Residue Substitutions in a Minibinder Against an FHA Domain-Containing Protein

The target is an FHA domain-containing protein from Micromonosporaceae.

Target sequence: MLPGPTSADVAFGHRPGGRDGFTASRVLRWTATAVPDRKFYAATGLRSPRAPFPVHCPARRFVLTGTQAWIGWRGDTLRPRPEIDLGGWSGDPGVSRLHALLQAGPDGWTLLEPGSLGGTAVNDVYTPVPVDVLIPVGHGTRIHVGVWTTITLRAETVDVG

Starting binder, the first reference: MLRVRLERPGRGTVPEFVIRDRQDAKDAKILLRVYGLEAKRQGDPLTPEEQRRLDEVLRELDRFRERERR

Here is the predicted structure of the unmutated complex.
Amino acid sequence: MLPGPTSADVAFGHRPGGRDGFTASRVLRWTATAVPDRKFYAATGLRSPRAPFPVHCPARRFVLTGTQAWIGWRGDTLRPRPEIDLGGWSGDPGVSRLHALLQAGPDGWTLLEPGSLGGTAVNDVYTPVPVDVLIPVGHGTRIHVGVWTTITLRAETVDVG
Amino acid sequence: MLRVRLERPGRGTVPEFVIRDRQDAKDAKILLRVYGLEAKRQGDPLTPEEQRRLDEVLRELDRFRERERR
């Protein structure tokens, strides 16, 4: 059993208090931070004008508040935005609309790669993870998607109240 | 336009999609496969008949994608 609580705890991190219900607990808040990653980019071999490494792409931070988070981008305005939305004018062209899924569990998250075109890799092992296999991931895990994007998961303890 | 639904007898809410183009079909295939995996994870796996229906829907989506080649 891997350590690390779930984002469900962060979203509803309430523990019954003792005397007056104000013994509000500390909960873990999960974030995903996406950055352009030169090491990953070099490993993909995609150094071309069609998929250049971005000149200006600041880190994007996503607070994971639900039990599920899609990594991808919004294909049109009629569908909900993925929780980790990597679209936009400096978006990674190798990221699929529904690229990979993070699902909260009792002791952390699982990553599911459902068959994106370029695949999904973890922790600097740039060969794609198997399709449809649940991969445990947690604090400090790096997830590689697209041509140059690496997403780092982090859990931090925050006080509620 | 194609409308698909995965029928599960005795369920009130089932996956349903409106497919307008090749990308919608690709997305629906992903969501349906994820649904089957999640149902199993939650202790409510697809029955063999439901699995056959899912396979049929996936094939229908593939046929749609072939008709809509881009």

All structures and binding outcomes below are computed by a model; none has been measured.

1. The first variant is V18→I/Q23→G/V34→L. In the reference, V18 lies in the binder's second strand without steady target contact. In the first helix, Q23 packs against target R97, and V34 against target W70 and L101. Binding is predicted to be worse, so the reference stays. I18 still makes no steady contact, G23 only grazes R97, and L34 keeps W70 but exchanges L101 for L112. Glycine's lack of a side chain may contribute, though the three effects cannot be separated.

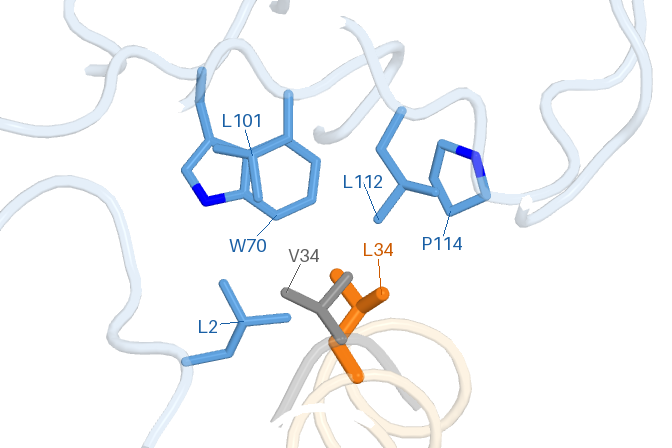
V34→L near target residues L2, W70, L101, L112 and P114, with the old side chain gray, the new one orange and the target's residues blue. Dashes in these pictures mark polar contacts in a single prediction; the description keeps to bonds found in a majority of the models.

2. The next variant, R33→H/V34→F/R41→T, changes three first-helix residues. R33 hydrogen-bonds to the backbone of target P114 and forms a salt bridge with target D132; V34 packs on W70 and L101; R41 hydrogen-bonds to the backbone of target A104. The model suggests that the combination severely hinders recognition of the target, and the reference is retained. No reliable placement emerges, so new contacts cannot be read. Swapping R41 for a short, uncharged threonine may be one factor among the three.

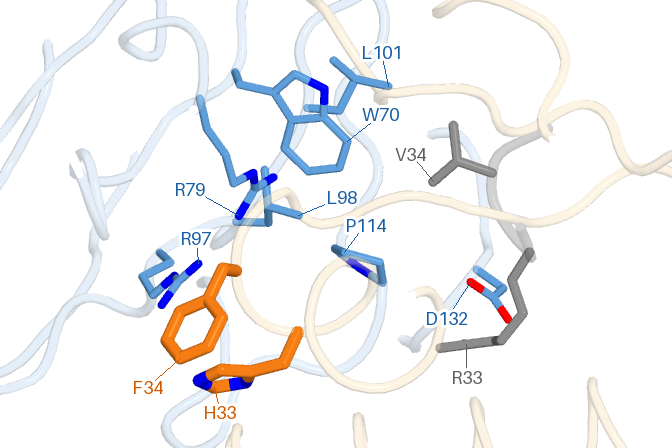
V34→F and R33→H, laid onto the earlier design's pose, near target residues W70, R79, R97, L98, L101, P114 and D132.

3. A single substitution, Q23→Y, again addresses the first-helix residue that packs on target R97. The variant is predicted to outperform the reference and becomes the new reference. Y23 touches R97 only lightly, less than glutamine did, so the listed contacts do not explain the gain. Because nothing else changes, however, the predicted improvement belongs to this substitution.

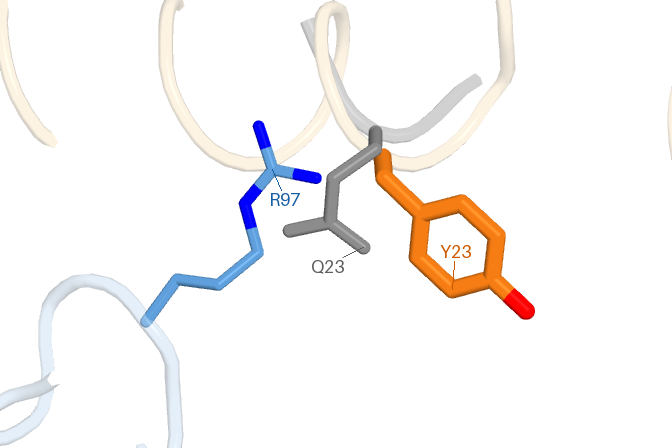
Q23→Y beside target residue R97.

4. The variant R20→L/D27→Y/L37→Q begins in the loop before the first helix, where R20 lightly touches target D76 and L78. Within the helix, D27 forms salt bridges with target R79 and R97 and packs on R79 and L98, while L37 packs on target L112. Predicted affinity class: strongly compromised; the reference stands. The interface is not modelled with confidence. Tyrosine cannot supply the negative charge that D27 offers two arginines, a plausible contributor, but the three changes are not separated.

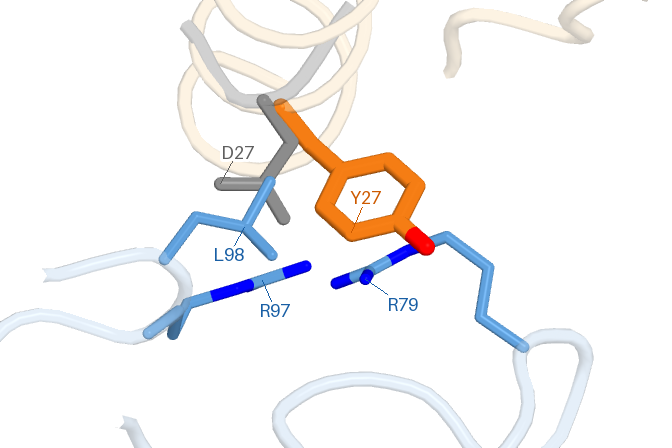
D27→Y, laid onto the earlier design's pose, near target residues R79, R97 and L98.

5. Four first-helix residues change in Y23→K/D24→N/L31→Y/E38→A. Y23 lightly touches target R97, D24 forms a salt bridge with the same arginine, L31 packs on target W70 and L98, and E38 hydrogen-bonds to target Q103. The variant versus the reference: much weaker, by prediction, and not carried forward. Its contacts cannot be assigned reliably. Around R97, the set replaces a negative charge with a neutral group and adds a positive one, which probably does not help.

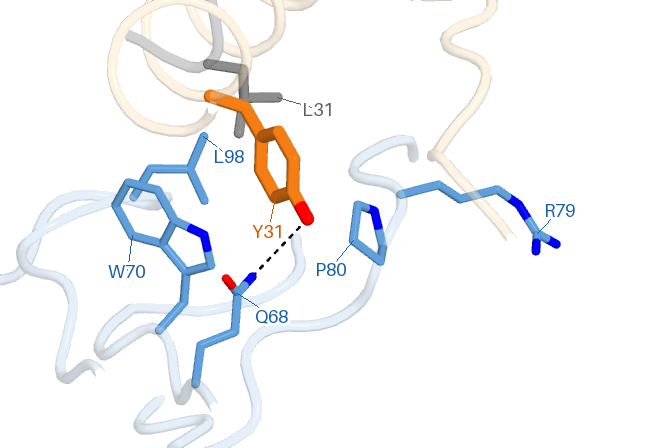
L31→Y near target residues Q68, W70, R79, P80 and L98.

6. The variant D24→Y/I30→W/R33→N/E38→H also lies wholly in the first helix. D24 pairs with target R97; I30 packs on target W70, L98 and P114; R33 holds the P114 backbone and D132; E38 hydrogen-bonds to Q103. Applied to the reference, the set is predicted to disfavor binding strongly, and the reference is unchanged. Again no dependable pose is available. The loss of charge at both 24 and 33 may matter, but no single substitution can be blamed.

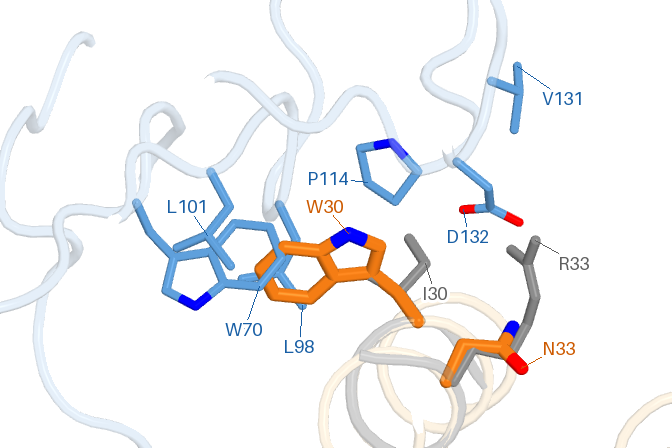
I30→W and R33→N, laid onto the earlier design's pose, near target residues W70, L98, L101, P114, V131 and D132.

7. In Y23→N/R33→E/V34→L/L37→M, the reference residues make a light touch on target R97, the polar contacts with P114 and D132, packing on W70, and packing on L112, respectively. Binding is predicted to be far worse, and the reference remains. The new contacts are unresolved. Glutamate at 33 would bring a negative charge toward the negative D132, a likely handicap, although three other changes accompany it.

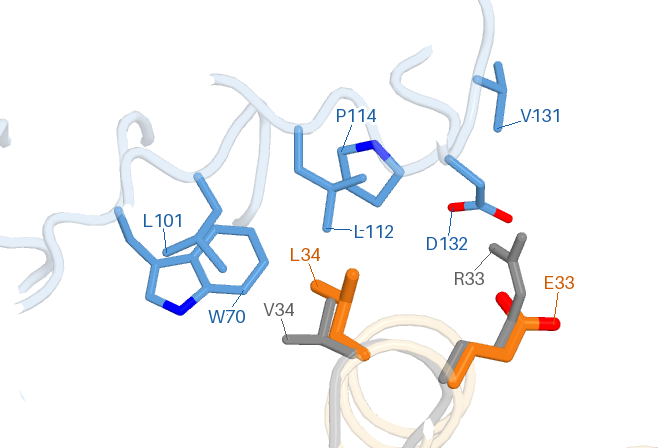
V34→L and R33→E, laid onto the earlier design's pose, near target residues W70, L101, L112, P114, V131 and D132.

8. The variant R20→K/D27→I/I30→W/Q42→W combines a loop position with three in the first helix. R20 lightly touches target D76 and L78, D27 bridges R79 and R97, I30 packs on W70, L98 and P114, and Q42 brushes target P3. The model suggests that these changes markedly hinder recognition, so the reference is kept. No trustworthy set of new contacts results. Isoleucine at 27 has no charge to offer the two arginines, which may account for part of the loss.

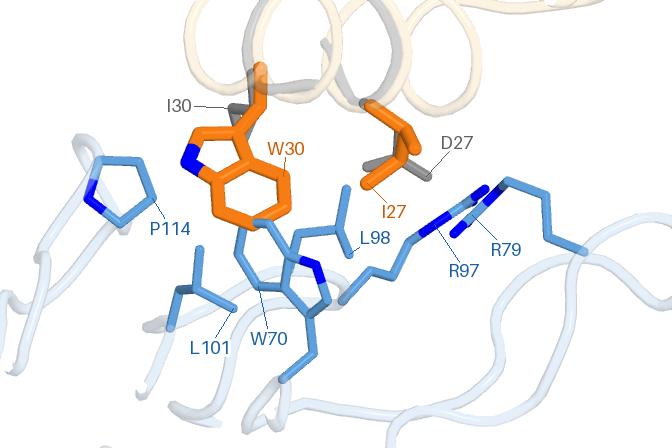
I30→W and D27→I, laid onto the earlier design's pose, near target residues W70, R79, R97, L98, L101 and P114.

9. Two lysines and a serine enter in R20→K/R33→K/R41→S. R20 touches D76 and L78, R33 engages the P114 backbone and D132, and R41 makes light contact with target Q103, A104 and L134. The variant is predicted to underperform the reference, which is retained. K20 gains a salt bridge with D76, and K33 preserves both of arginine's polar contacts. S41, however, makes no steady contact, and E38 loses its hydrogen bond to Q103. Serine's shorter side chain is a reasonable suspect.

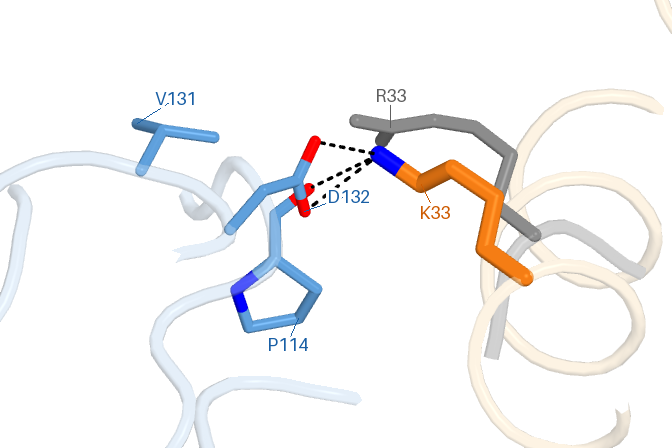
R33→K near target residues P114, V131 and D132.

10. The variant Y23→F/D24→R/L31→V/L37→T returns to the first helix. Y23 grazes target R97, D24 forms a salt bridge with it, L31 packs on W70 and L98, and L37 packs on L112. Predicted affinity class: strongly compromised, with no change of reference. The modelled interface is too uncertain to list new contacts. Arginine at 24 would set a positive charge against the positive R97, a probable but unisolated cause.

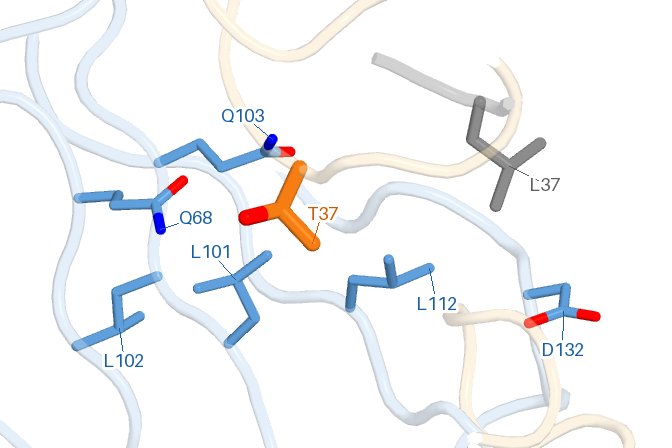
L37→T, laid onto the earlier design's pose, near target residues Q68, L101, L102, Q103, L112 and D132.

11. V34→M is tested alone. In the reference, V34 packs on target W70 from the first helix. The variant versus the reference: weaker, by prediction; valine stays. M34 still packs on W70 and adds L112 and P114, yet the neighboring binder residue L37 loses its packing on L112. The larger methionine may therefore displace an existing contact rather than add a net benefit.

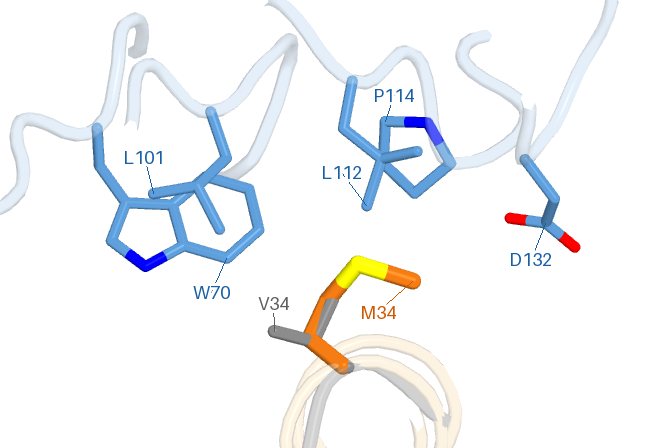
V34→M near target residues W70, L101, L112, P114 and D132.

12. In R20→H/R33→M/Q42→E, R20 contributes its light loop contacts with D76 and L78, R33 its polar contacts with P114 and D132, and Q42 a slight touch on P3. Applied to the reference, the set is predicted to disfavor binding strongly and is set aside. New contacts cannot be assigned with confidence. Methionine has no charge with which to pair with D132, a likely but unproven contributor.

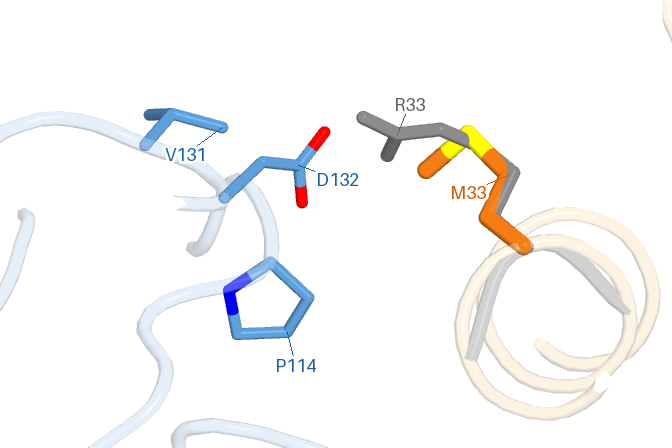
R33→M, laid onto the earlier design's pose, near target residues P114, V131 and D132.

13. The variant G12→R/F17→Y/L37→M/E38→N includes two positions without steady target contact: G12 in a loop and F17 in the second strand. L37 packs on L112, and E38 hydrogen-bonds to Q103. Binding is predicted to be better, and the variant becomes the new reference. R12 remains without steady contact, Y17 lightly touches R79, M37 keeps L112, and N38 keeps Q103. The unchanged R41 gains a hydrogen bond to Q103. This extra polar contact may help, but the gain belongs to the set.

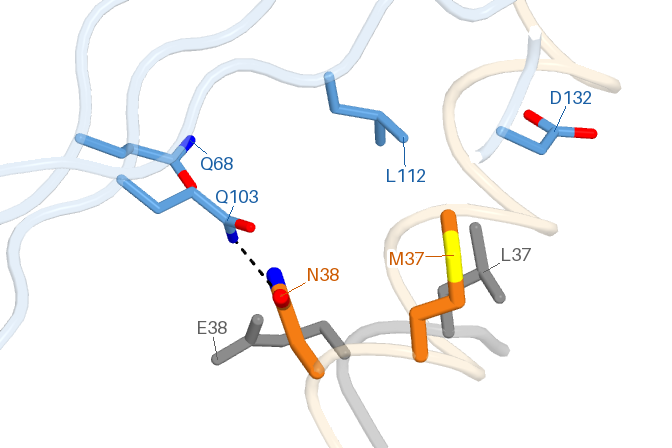
L37→M and E38→N near target residues Q68, Q103, L112 and D132.

14. I19→A/Y23→E/R65→M joins one interface position to two without steady target contact, I19 in the second strand and R65 in the second helix. Y23 lightly touches target R97. The model suggests that the combination enhances recognition of the target, and it becomes the new reference. E23 now packs on R97, while A19 and M65 still make no steady contact. Glutamate's negative charge suits the positive R97, a plausible reason, though the other two changes may also contribute.

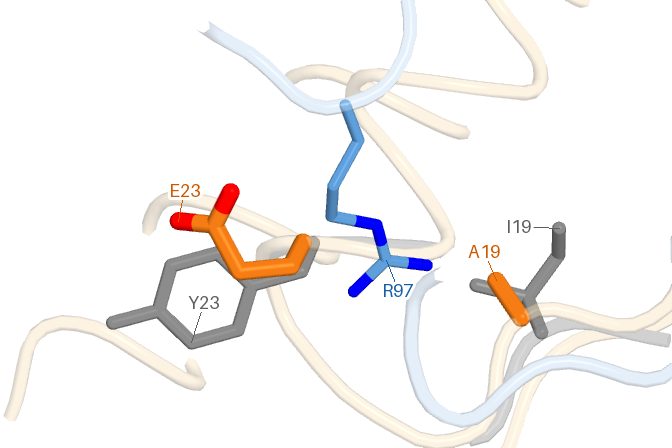
Y23→E and I19→A, with target residue R97 drawn.

15. R33→E is now made by itself. R33 hydrogen-bonds to the backbone of target P114 and forms a salt bridge with D132. The variant is predicted to underperform the reference by a wide margin, so arginine is retained. No reliable pose shows what E33 touches. With no other change present, the loss is attributable to this substitution, and repulsion between E33 and D132 is the probable reason.

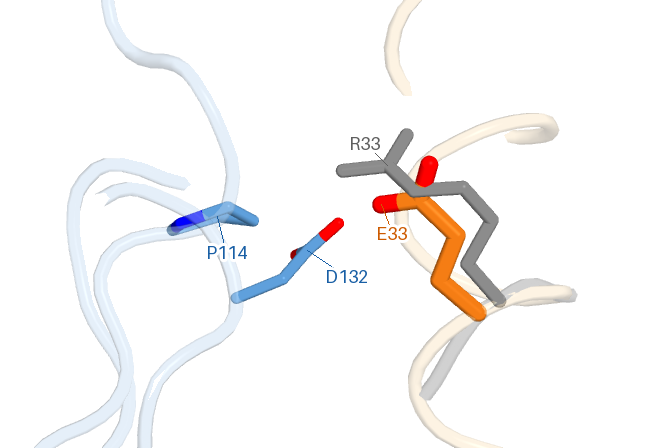
R33→E, laid onto the earlier design's pose, near target residues P114 and D132.

16. The three substitutions in D24→E/I30→V/L31→I are conservative in character. D24 forms a salt bridge with target R97; I30 packs on W70, L98 and P114; L31 packs on W70, R79 and L98. Predicted affinity class: strongly compromised; the reference is unchanged. V30 keeps all its contacts, but I31 retains only L98, and E24 loses R97 and sits near the like-charged D76. The lost salt bridge and reduced packing may both contribute.

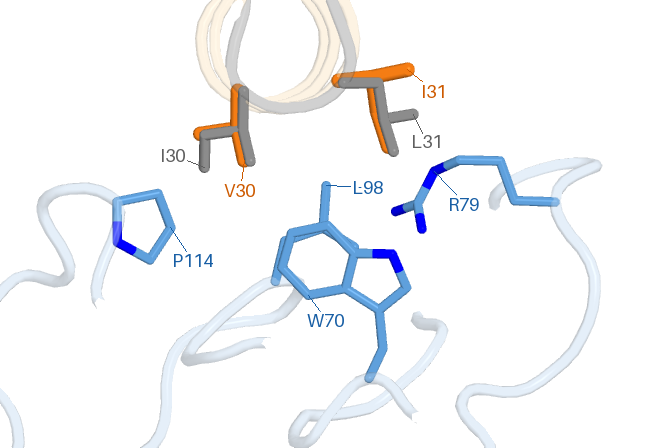
I30→V and L31→I near target residues W70, R79, L98 and P114.

The overall best design is the variant from paragraph 14, predicted to bind far better than the starting binder. It differs from the start by G12→R, F17→Y, I19→A, Q23→E, L37→M, E38→N and R65→M.

Final sequence: MLRVRLERPGRRTVPEYVARDREDAKDAKILLRVYGMNAKRQGDPLTPEEQRRLDEVLRELDRFMERERR

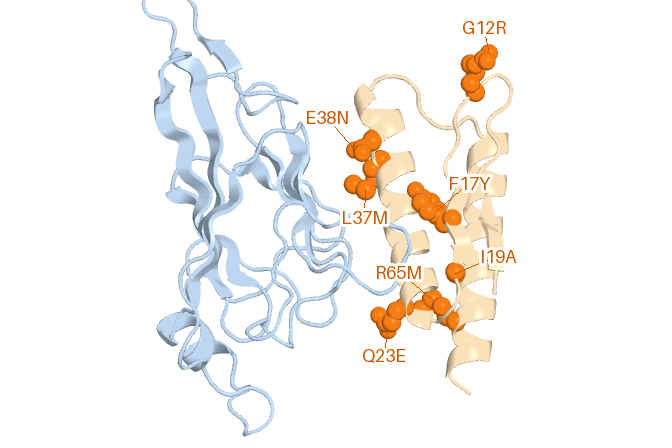
The whole final complex, with the target pale blue, the binder pale orange and the side chains that differ from the start as orange spheres.

What this target wants from a binder

The predictions favor a first helix that combines a nonpolar face with well-placed charges. I30, L31 and V34 pack around target W70, with L98, L101 and P114 nearby. V34→M is unfavorable alone, and the sets containing leucine or phenylalanine at 34 also lose, so valine is the safest choice there. Changes at 30 and 31 appear only in losing sets, which supports keeping isoleucine and leucine without proving either essential. Position 37 needs a nonpolar side chain to meet L112: methionine occurs in a winning set, and also in a losing one that carries R33→E.

Charge must match the target locally. R33 faces D132, and glutamate there is strongly unfavorable even alone. Lysine preserves the contacts, but its only trial is a losing combination. D24 and D27 face target arginines; every set that alters either one loses, though neither is tested alone. At 23, tyrosine improves on glutamine by itself, and glutamate belongs to a later winning set, consistent with a negative group near R97.

At the helix's far end, asparagine at 38 and arginine at 41 both reach Q103. Shortening R41 to serine or threonine occurs only in losing sets. R20 is a lesser contact, best left alone on present evidence. The main things to avoid are a negative charge at 33, loss of the acids at 24 and 27, and a bulkier residue at 34.